Substitutions in a minibinder against a mannose-6-phosphate isomerase domain protein

The target is a mannose-6-phosphate isomerase type II C-terminal domain-containing protein from the Parcubacteria group.

Target sequence: MISNSRRPASKSVRPWGEYYGWDQGSEWNLKTIYVKPNKRLSLQYHHHREEWWLLVEGDATATVHEGKEELTIPLRKGEVFRVGKKQVHRLSSKKGGVVVEVAYGTFREDDIVRLQDDHGRVPPKKPRRSAARQN

Starting binder sequence: MAKFKFDKKFRRLLPYAYFLTLQFISEKQGKTPLPESMAKTAVRLAKQADLLEDDPEFRAELKELAEKNGYDFDEIEKQ

A model of the two together, with the target as the first chain:
């Protein structure tokens, strides 16, 4: 059951912006992501997690892979965008944006794999344990 | 991309997260009144997840948020 907390449980600052974690169950978590103008998150995928994105304010664009193709899809306010397990994805913004992220699946240290990062966070090929840190 | 459908197990996650985000923007960041489109989106997401029927307490909170920002929740709900 979703907690009725009215305050974020956590705040994380990144070079591209910041995000607030609300609550986390064993198989899900909820985030509000603030992306700064002209910034983009890592190009990445998750082994065991799906994500839903919803643009709240400003603008945002999803970059995803479908097969061998890379697609760039502007998010529309009020329209839910789904990222599948193992699907390569990236969130970006030109004017700055606020995006809701719902993730569900298994939350494990080795779940995220970063392929590209404007800020040098592409790890060695060996997976590493990383408690709850994302983006 | 395929059209979004709520996973039966996790139907409430998105409308709850969206609501929390709107409340955060309104109350903690002082951005009031929120645009009507945000209230309409919150209601639509809740309807799509059957949350207005399944969680009357959440419906009441959503109504309060809409009316706090100057919108007629009953009119939005009809749409």

All structures and outcomes here are computed rather than measured, so they are plausible but untested predictions.

The first step is F19->D, in helix 1 of the binder, where the phenylalanine makes no consistent contact with the target. Predicted binding is much weaker, and the model no longer settles on a placement for the binder. Direct contacts do not explain this. Aspartate is a poor helix former, and its charge may unsettle the binder's own packing. The starting design remains the parent, the one on which the next step is built.

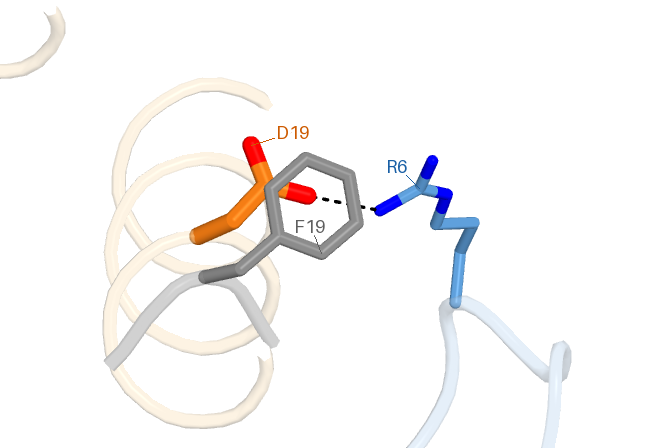
F19->D near target R6, with the old side chain in gray, the new one in orange and the target in blue. These views use one predicted model apiece and draw its polar contacts as dashes; the text counts only contacts that most of the models share.

Next door, Y18->W replaces a tyrosine that rests on the target's strand residues L54 and V56. The calculation strongly disfavors it, and the parent is kept. There is no reliable bound arrangement to inspect, but the larger indole may simply not fit the space that the tyrosine occupies.

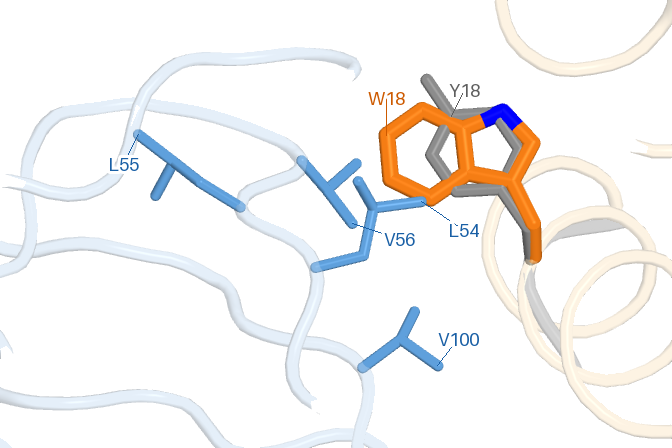
Y18->W overlaid on the parent's pose, with target L54, L55, V56 and V100.

L20->S changes a helix 1 leucine that lies against target W22. It is predicted to diminish binding sharply and is dropped. The variant cannot be placed with confidence. A small, polar serine presumably leaves bare the tryptophan surface that leucine covers.

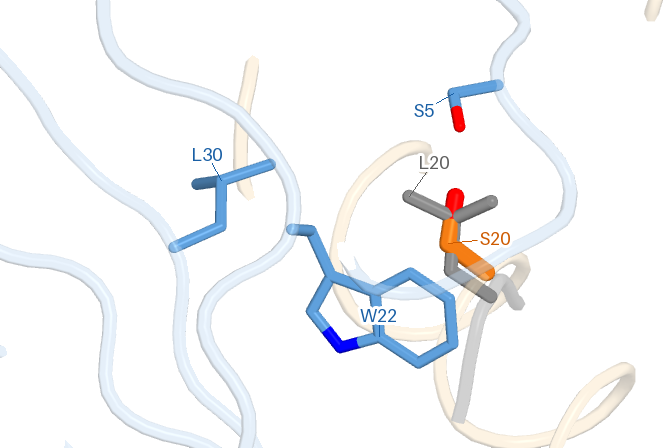
L20->S overlaid on the parent's pose, with target S5, W22 and L30.

Farther along helix 1, I25->E replaces an isoleucine that only grazes target Y34, V56 and E57. Predicted binding is much stronger, and this variant becomes the parent. The glutamate lies against target Y34 and hydrogen bonds to it. The likely gain is a specific interaction in place of a loose one, since glutamate offers methylenes to the ring and a carboxylate to the hydroxyl.

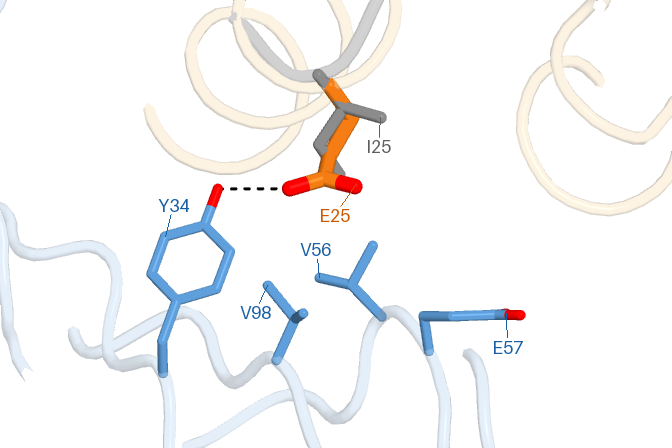
I25->E with target Y34, V56, E57 and V98.

F24->P acts on the neighboring phenylalanine, which nestles among target P8, Y20, W22 and Y34. The substitution is heavily disfavored by the calculation and is not kept. No dependable pose emerges. Proline lacks both the aromatic ring and the backbone NH that a helix needs, so it probably damages the contact and helix 1 together.

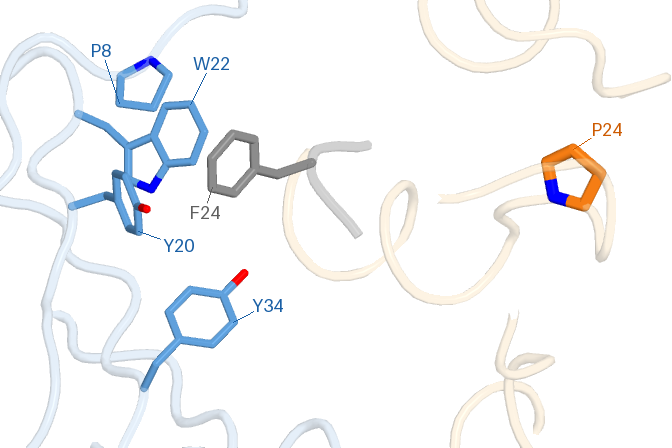
F24->P overlaid on the parent's pose, with target P8, Y20, W22 and Y34.

The next step is L13->G + L14->Y + L20->Y + I76->F. In the parent's helix 1, L13 meets target W28, L30 and V102, L14 meets target L54, V80 and V102, and L20 meets target W22. Binder I76, in helix 4, has no regular target partner. Predicted binding is far weaker, so the parent stands.

The binder shifts on the target. Its G13 hardly reaches target L30 and V102, its Y14 lies on target W52, V80 and V102, and its Y20 keeps target W22 while touching and hydrogen bonding to R6. Binder F76 stays out of contact. Elsewhere, binder T21, F24 and E61 lose target V100, Y34 and R6, respectively. Removing one side chain while enlarging others plausibly spoils the seating of the helix, though no single substitution can be blamed.

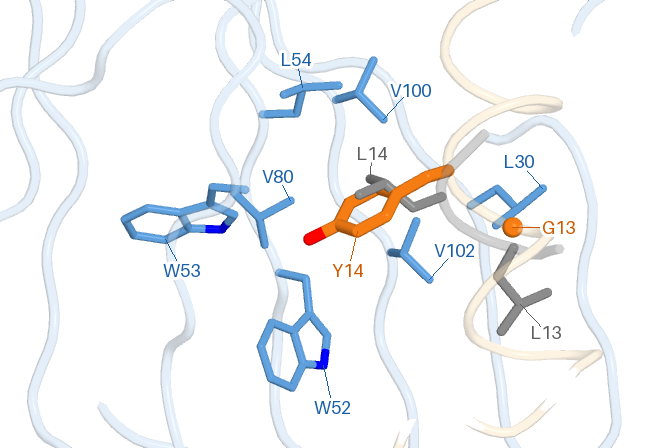
L14->Y and L13->G with target L30, W52, W53, L54, V80, V100 and V102.

P15->A + F19->L + K28->E + M38->H spans helices 1 and 2. Binder P15 has no lasting target contact, F19 now just brushes target R6, K28 brushes target Y34, and M38 sits on target V56 and E57. The set is predicted to boost binding and is carried forward, along with E25, as the new parent.

Binder E28 forms a salt bridge with target R7. Binder H38 stays against target V56 and hydrogen bonds both to its backbone and to target E57. The binder's A15 and L19 have no stable target partners, and its L14 loses target V80. The new polar contacts are a reasonable explanation, but removing a proline may also steady helix 1, and these contributions cannot be separated.

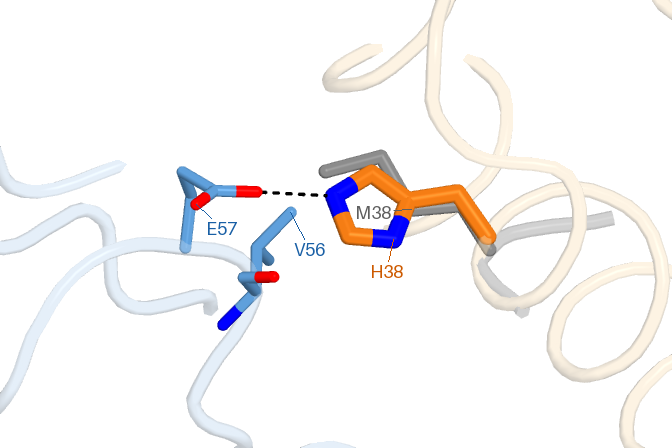
M38->H with target V56 and E57.

In L13->I + L14->N + Q23->D + E61->K, the outgoing L13 contacts target I2, W28, L30 and V102, and L14 contacts target L54 and V102. Binder Q23 leans on target R6, while binder E61, in helix 3, skims target N4 and R6. The calculation disfavors the set by a wide margin, and it is discarded. The model finds no convincing complex. A polar asparagine facing hydrophobic side chains is one suspect, and poorer helix formers in helix 1 are another.

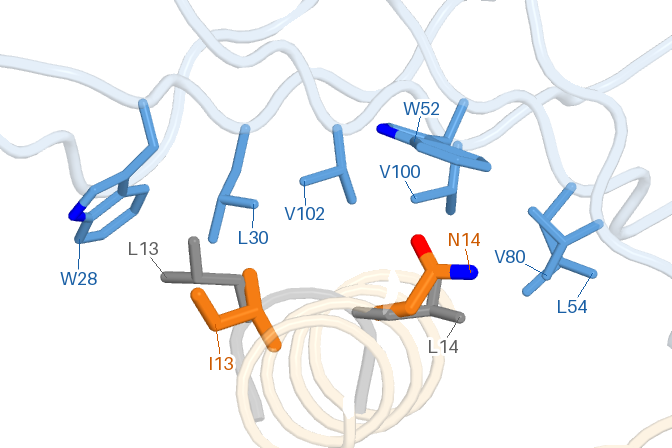
L13->I and L14->N with target W28, L30, W52, L54, V80, V100 and V102.

L13->F + F24->N + E27->Y + E57->P again changes the leucine on target I2, W28, L30 and V102, together with the phenylalanine among target P8, Y20, W22 and Y34. Binder E27 has a salt bridge to target R6, and the binder's own E57, in helix 3, hydrogen bonds to target N4. Predicted binding is weaker, and the parent stays.

Binder F13 touches target W28, L30 and Y104 but gives up I2 and V102. Binder N24 retains target W22 and hydrogen bonds to Y34, binder Y27 rests on target R6 without the charge pairing, and binder P57 loses touch with the target. Binder A17 also leaves target L30. The new contacts apparently fail to repay these scattered losses.

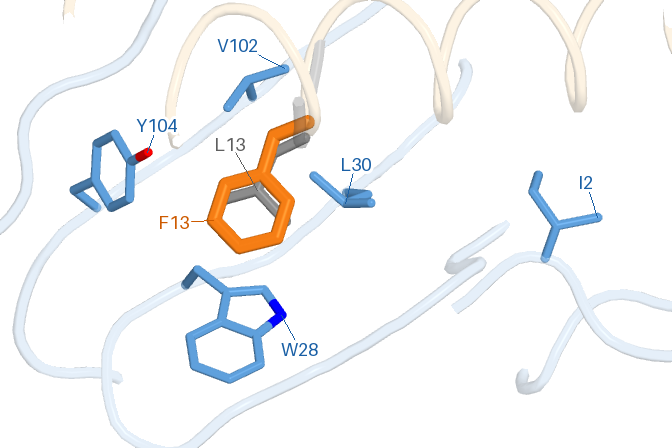
L13->F with target I2, W28, L30, V102 and Y104.

Then comes L14->I + F24->W + E28->Y + P35->T. Beforehand, binder L14 touches target L54 and V102, F24 occupies the target's aromatic cluster, E28 pairs with target R7, and the binder's loop residue P35 grazes target E57. Predicted binding is essentially unchanged, so the parent is retained. Binder W24 keeps all the phenylalanine's partners, I14 moves to target V80, Y28 only skims target Y20, and T35 is out of contact. A larger ring at 24 seems acceptable and the bridge to target R7 dispensable, although gains and losses could be cancelling.

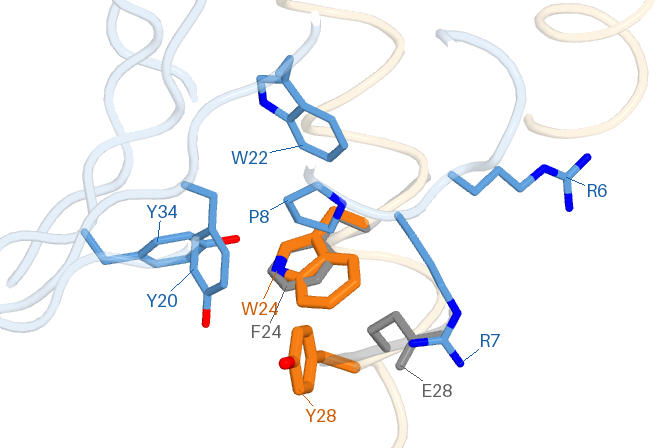
F24->W and E28->Y with target R6, R7, P8, Y20, W22 and Y34.

R12->K exchanges a helix 1 arginine that has no persistent target contact. The calculation shows no real preference, and arginine stays. Lysine is equally uninvolved, as one might expect of a swap that preserves charge. Binder F4 picks up target W52 and R82, without evident benefit.

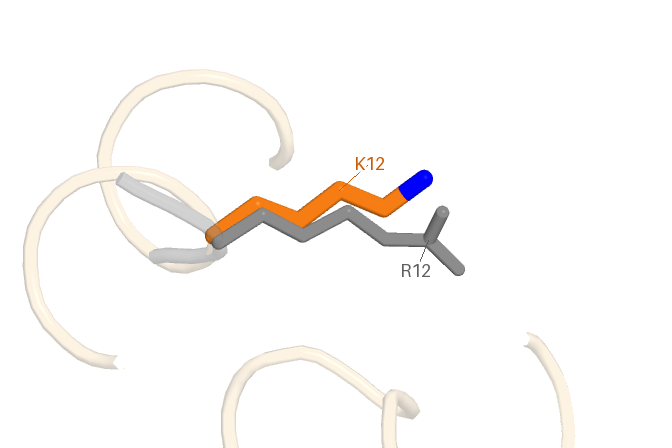
R12->K, with no target residue near enough to draw.

Y18->E returns to the binder tyrosine lying on target L54 and V56. It is predicted to diminish binding greatly and is set aside. Glutamate reaches only target L54, and although binder L14 regains target V80, this does not compensate. With the tryptophan result, it suggests that the site needs a nonpolar face of about tyrosine's size, with neither a charge nor extra bulk.

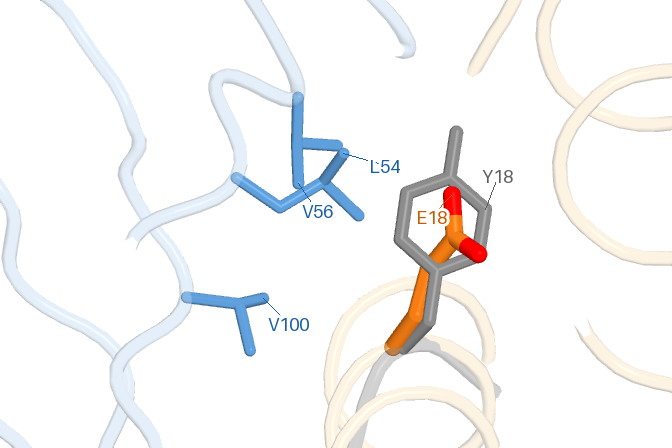
Y18->E with target L54, V56 and V100.

E25->I + E28->K + Q29->N + H38->M restores three starting residues and shortens a glutamine that lightly touches target Y34. In the parent, E25 hydrogen bonds to target Y34, E28 pairs with target R7, and H38 bonds to target E57 and the V56 backbone. Predicted binding is much weaker, and none of these is adopted.

Binder I25 merely grazes target Y34, V56 and V98, binder K28 and N29 find no regular partners, and M38 lies on target V56 and E57 without hydrogen bonds. Binder L13 also loses target V102. This agrees with the earlier gains and supports the value of the polar contacts as a group.

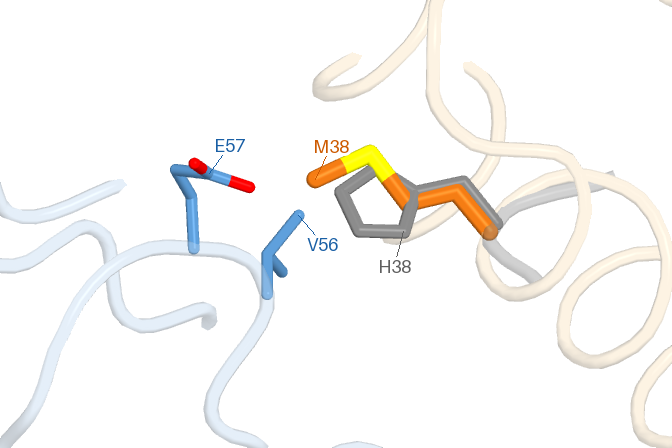
H38->M with target V56 and E57.

In L22->V + F24->L + E25->S + R44->N, binder L22 starts in marginal contact with target V56, F24 in the aromatic cluster, and E25 on target Y34. Binder R44, in helix 2, hydrogen bonds to the backbone of target G78. The combination is strongly disfavored by the calculation, leaving the parent in place.

Binder V22 remains marginal, while L24 holds the target's Y20, W22 and Y34 but loses P8. Binder S25 has a backbone hydrogen bond with target Y34 but no longer lies against it, N44 loses target G78, and binder F4 gains target E50. The smaller side chains probably fall short of their partners, though the share of each is unknown.

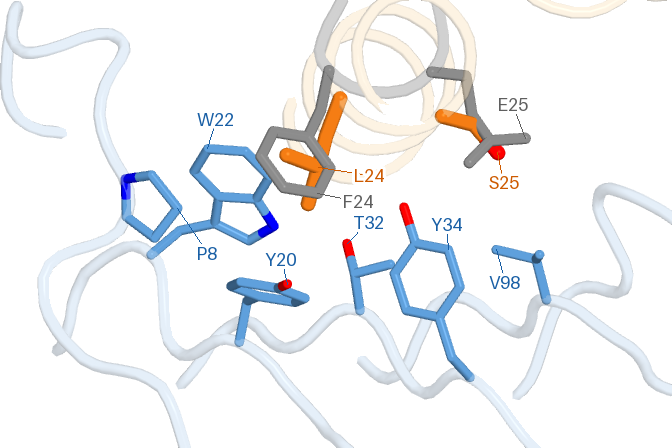
F24->L and E25->S with target P8, Y20, W22, T32, Y34 and V98.

R11->K alters another helix 1 arginine with no settled target partner. Predicted binding stays about level, and the parent is unchanged. Lysine makes no regular contact either, which probably explains the indifference. Binder F4 again gains target W52 and R82.

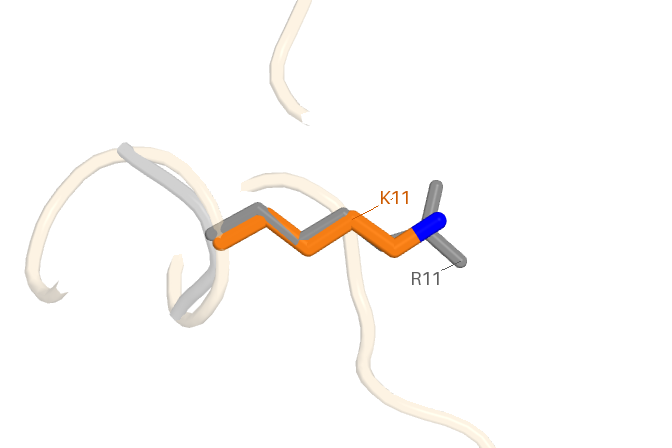
R11->K, with no target residue close enough to show.

The following step is F24->Y + P35->K + T41->N + E64->A. Binder F24 contacts target P8, Y20, W22 and Y34, P35 brushes target E57, T41 in helix 2 brushes target G78, and E64 in helix 3 forms a salt bridge with target R6. Together the substitutions are predicted to diminish binding, and they are not retained.

Binder Y24 keeps the cluster except for target Y34. Binder K35 pairs with target E57 but comes close to the like charge of target K77, N41 still brushes target G78, and A64 gives up the salt bridge. Packing is also lost between binder T21 and target V100, and between binder H38 and target V56. Repulsion, the missing bridge and looser packing could each contribute.

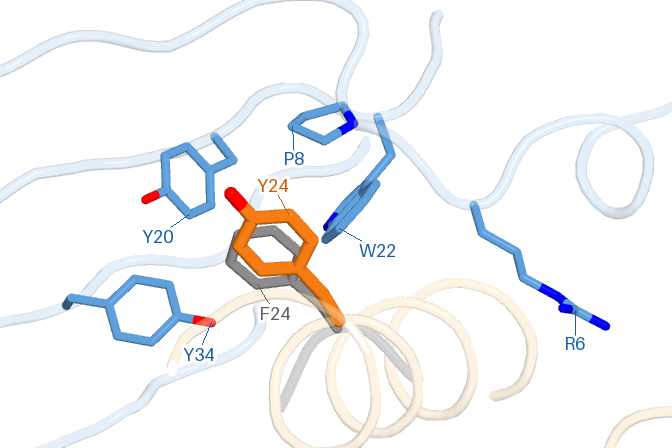
F24->Y with target R6, P8, Y20, W22 and Y34.

Y16->L replaces a helix 1 tyrosine resting on target I2. The calculation rates the two about equally, so tyrosine remains. Leucine keeps target I2 and adds M1 and L30. Either side chain seems to supply enough nonpolar surface, and additional contacts need not mean stronger predicted binding.

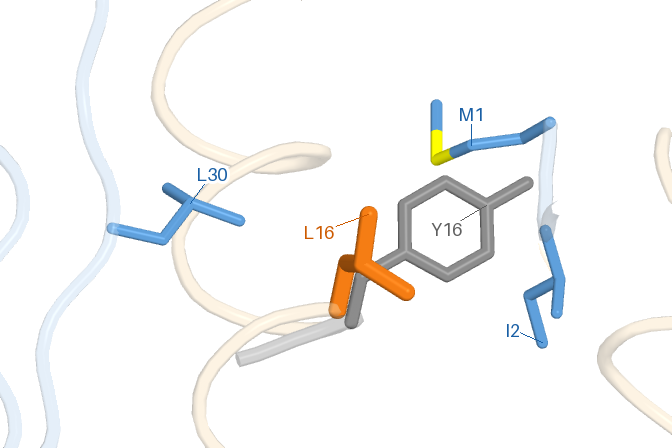
Y16->L with target M1, I2 and L30.

T21->W changes a helix 1 threonine that hydrogen bonds to target T32 and sits against target T32, V56 and V100. Predicted binding is little changed, and threonine is kept. Tryptophan spreads over target W22, T32, V56, E57, V98 and V100, and its hydrogen bond goes to target Y34. Binder E28 and H38 gain packing against target R7 and E57, respectively. However, binder F24 and E25 lose their packing against target Y34, and H38 loses its bond to the target V56 backbone. The large ring appears to take from its neighbors about as much as it adds.

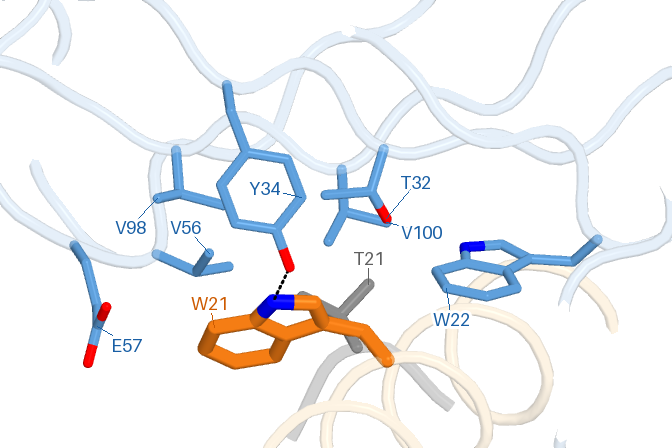
T21->W with target W22, T32, Y34, V56, E57, V98 and V100.

The best design overall is the parent formed in the seventh step, which carries P15->A + F19->L + I25->E + K28->E + M38->H. Its predicted binding is much stronger than that of the starting design, and its interface is modelled with confidence.

Final binder sequence: MAKFKFDKKFRRLLAYAYLLTLQFESEEQGKTPLPESHAKTAVRLAKQADLLEDDPEFRAELKELAEKNGYDFDEIEKQ

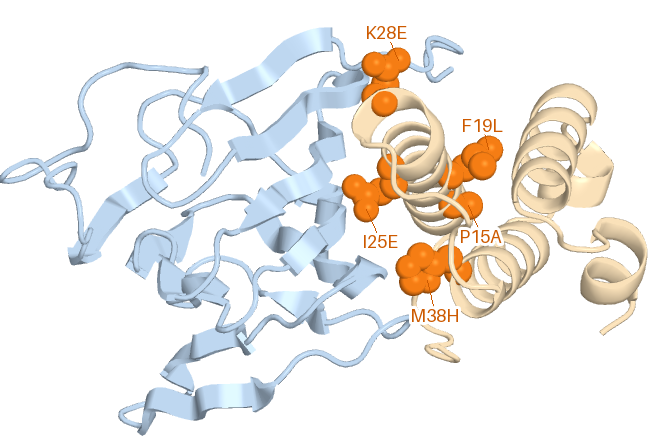
The whole final complex, with the target in pale blue, the binder in pale orange and the side chains that differ from the start as orange spheres.

Against this target, the predictions favor a helix that lays a closely fitted hydrophobic face across the strands. Binder F6 and F10 cover target W52, L13, L14 and A17 cover the target's W28, L30, L54 and V102, Y18 lies on target L54 and V56, and L20 on target W22. Position 18 does best with tyrosine among the residues tried. Position 24 suits phenylalanine, or perhaps tryptophan, reaching target P8, Y20, W22 and Y34 together.

Around that face, the predictions favor polar side chains long enough to reach specific partners. The clearest case is binder E25 on target Y34. Binder H38 on target V56 and E57, and E28 on target R7, are supported only as part of a group. The modelled rim also includes binder E27 and E64 on target R6, and R44 on the target G78 backbone. There is room for lysine at binder positions 11 and 12, leucine at 16 and tryptophan at 21, though with no predicted gain. The predictions argue against glutamate or tryptophan at 18, aspartate at 19, serine at 20 and proline at 24, and, less certainly because they come in combinations, against small or polar replacements for the leucines at 13 and 14.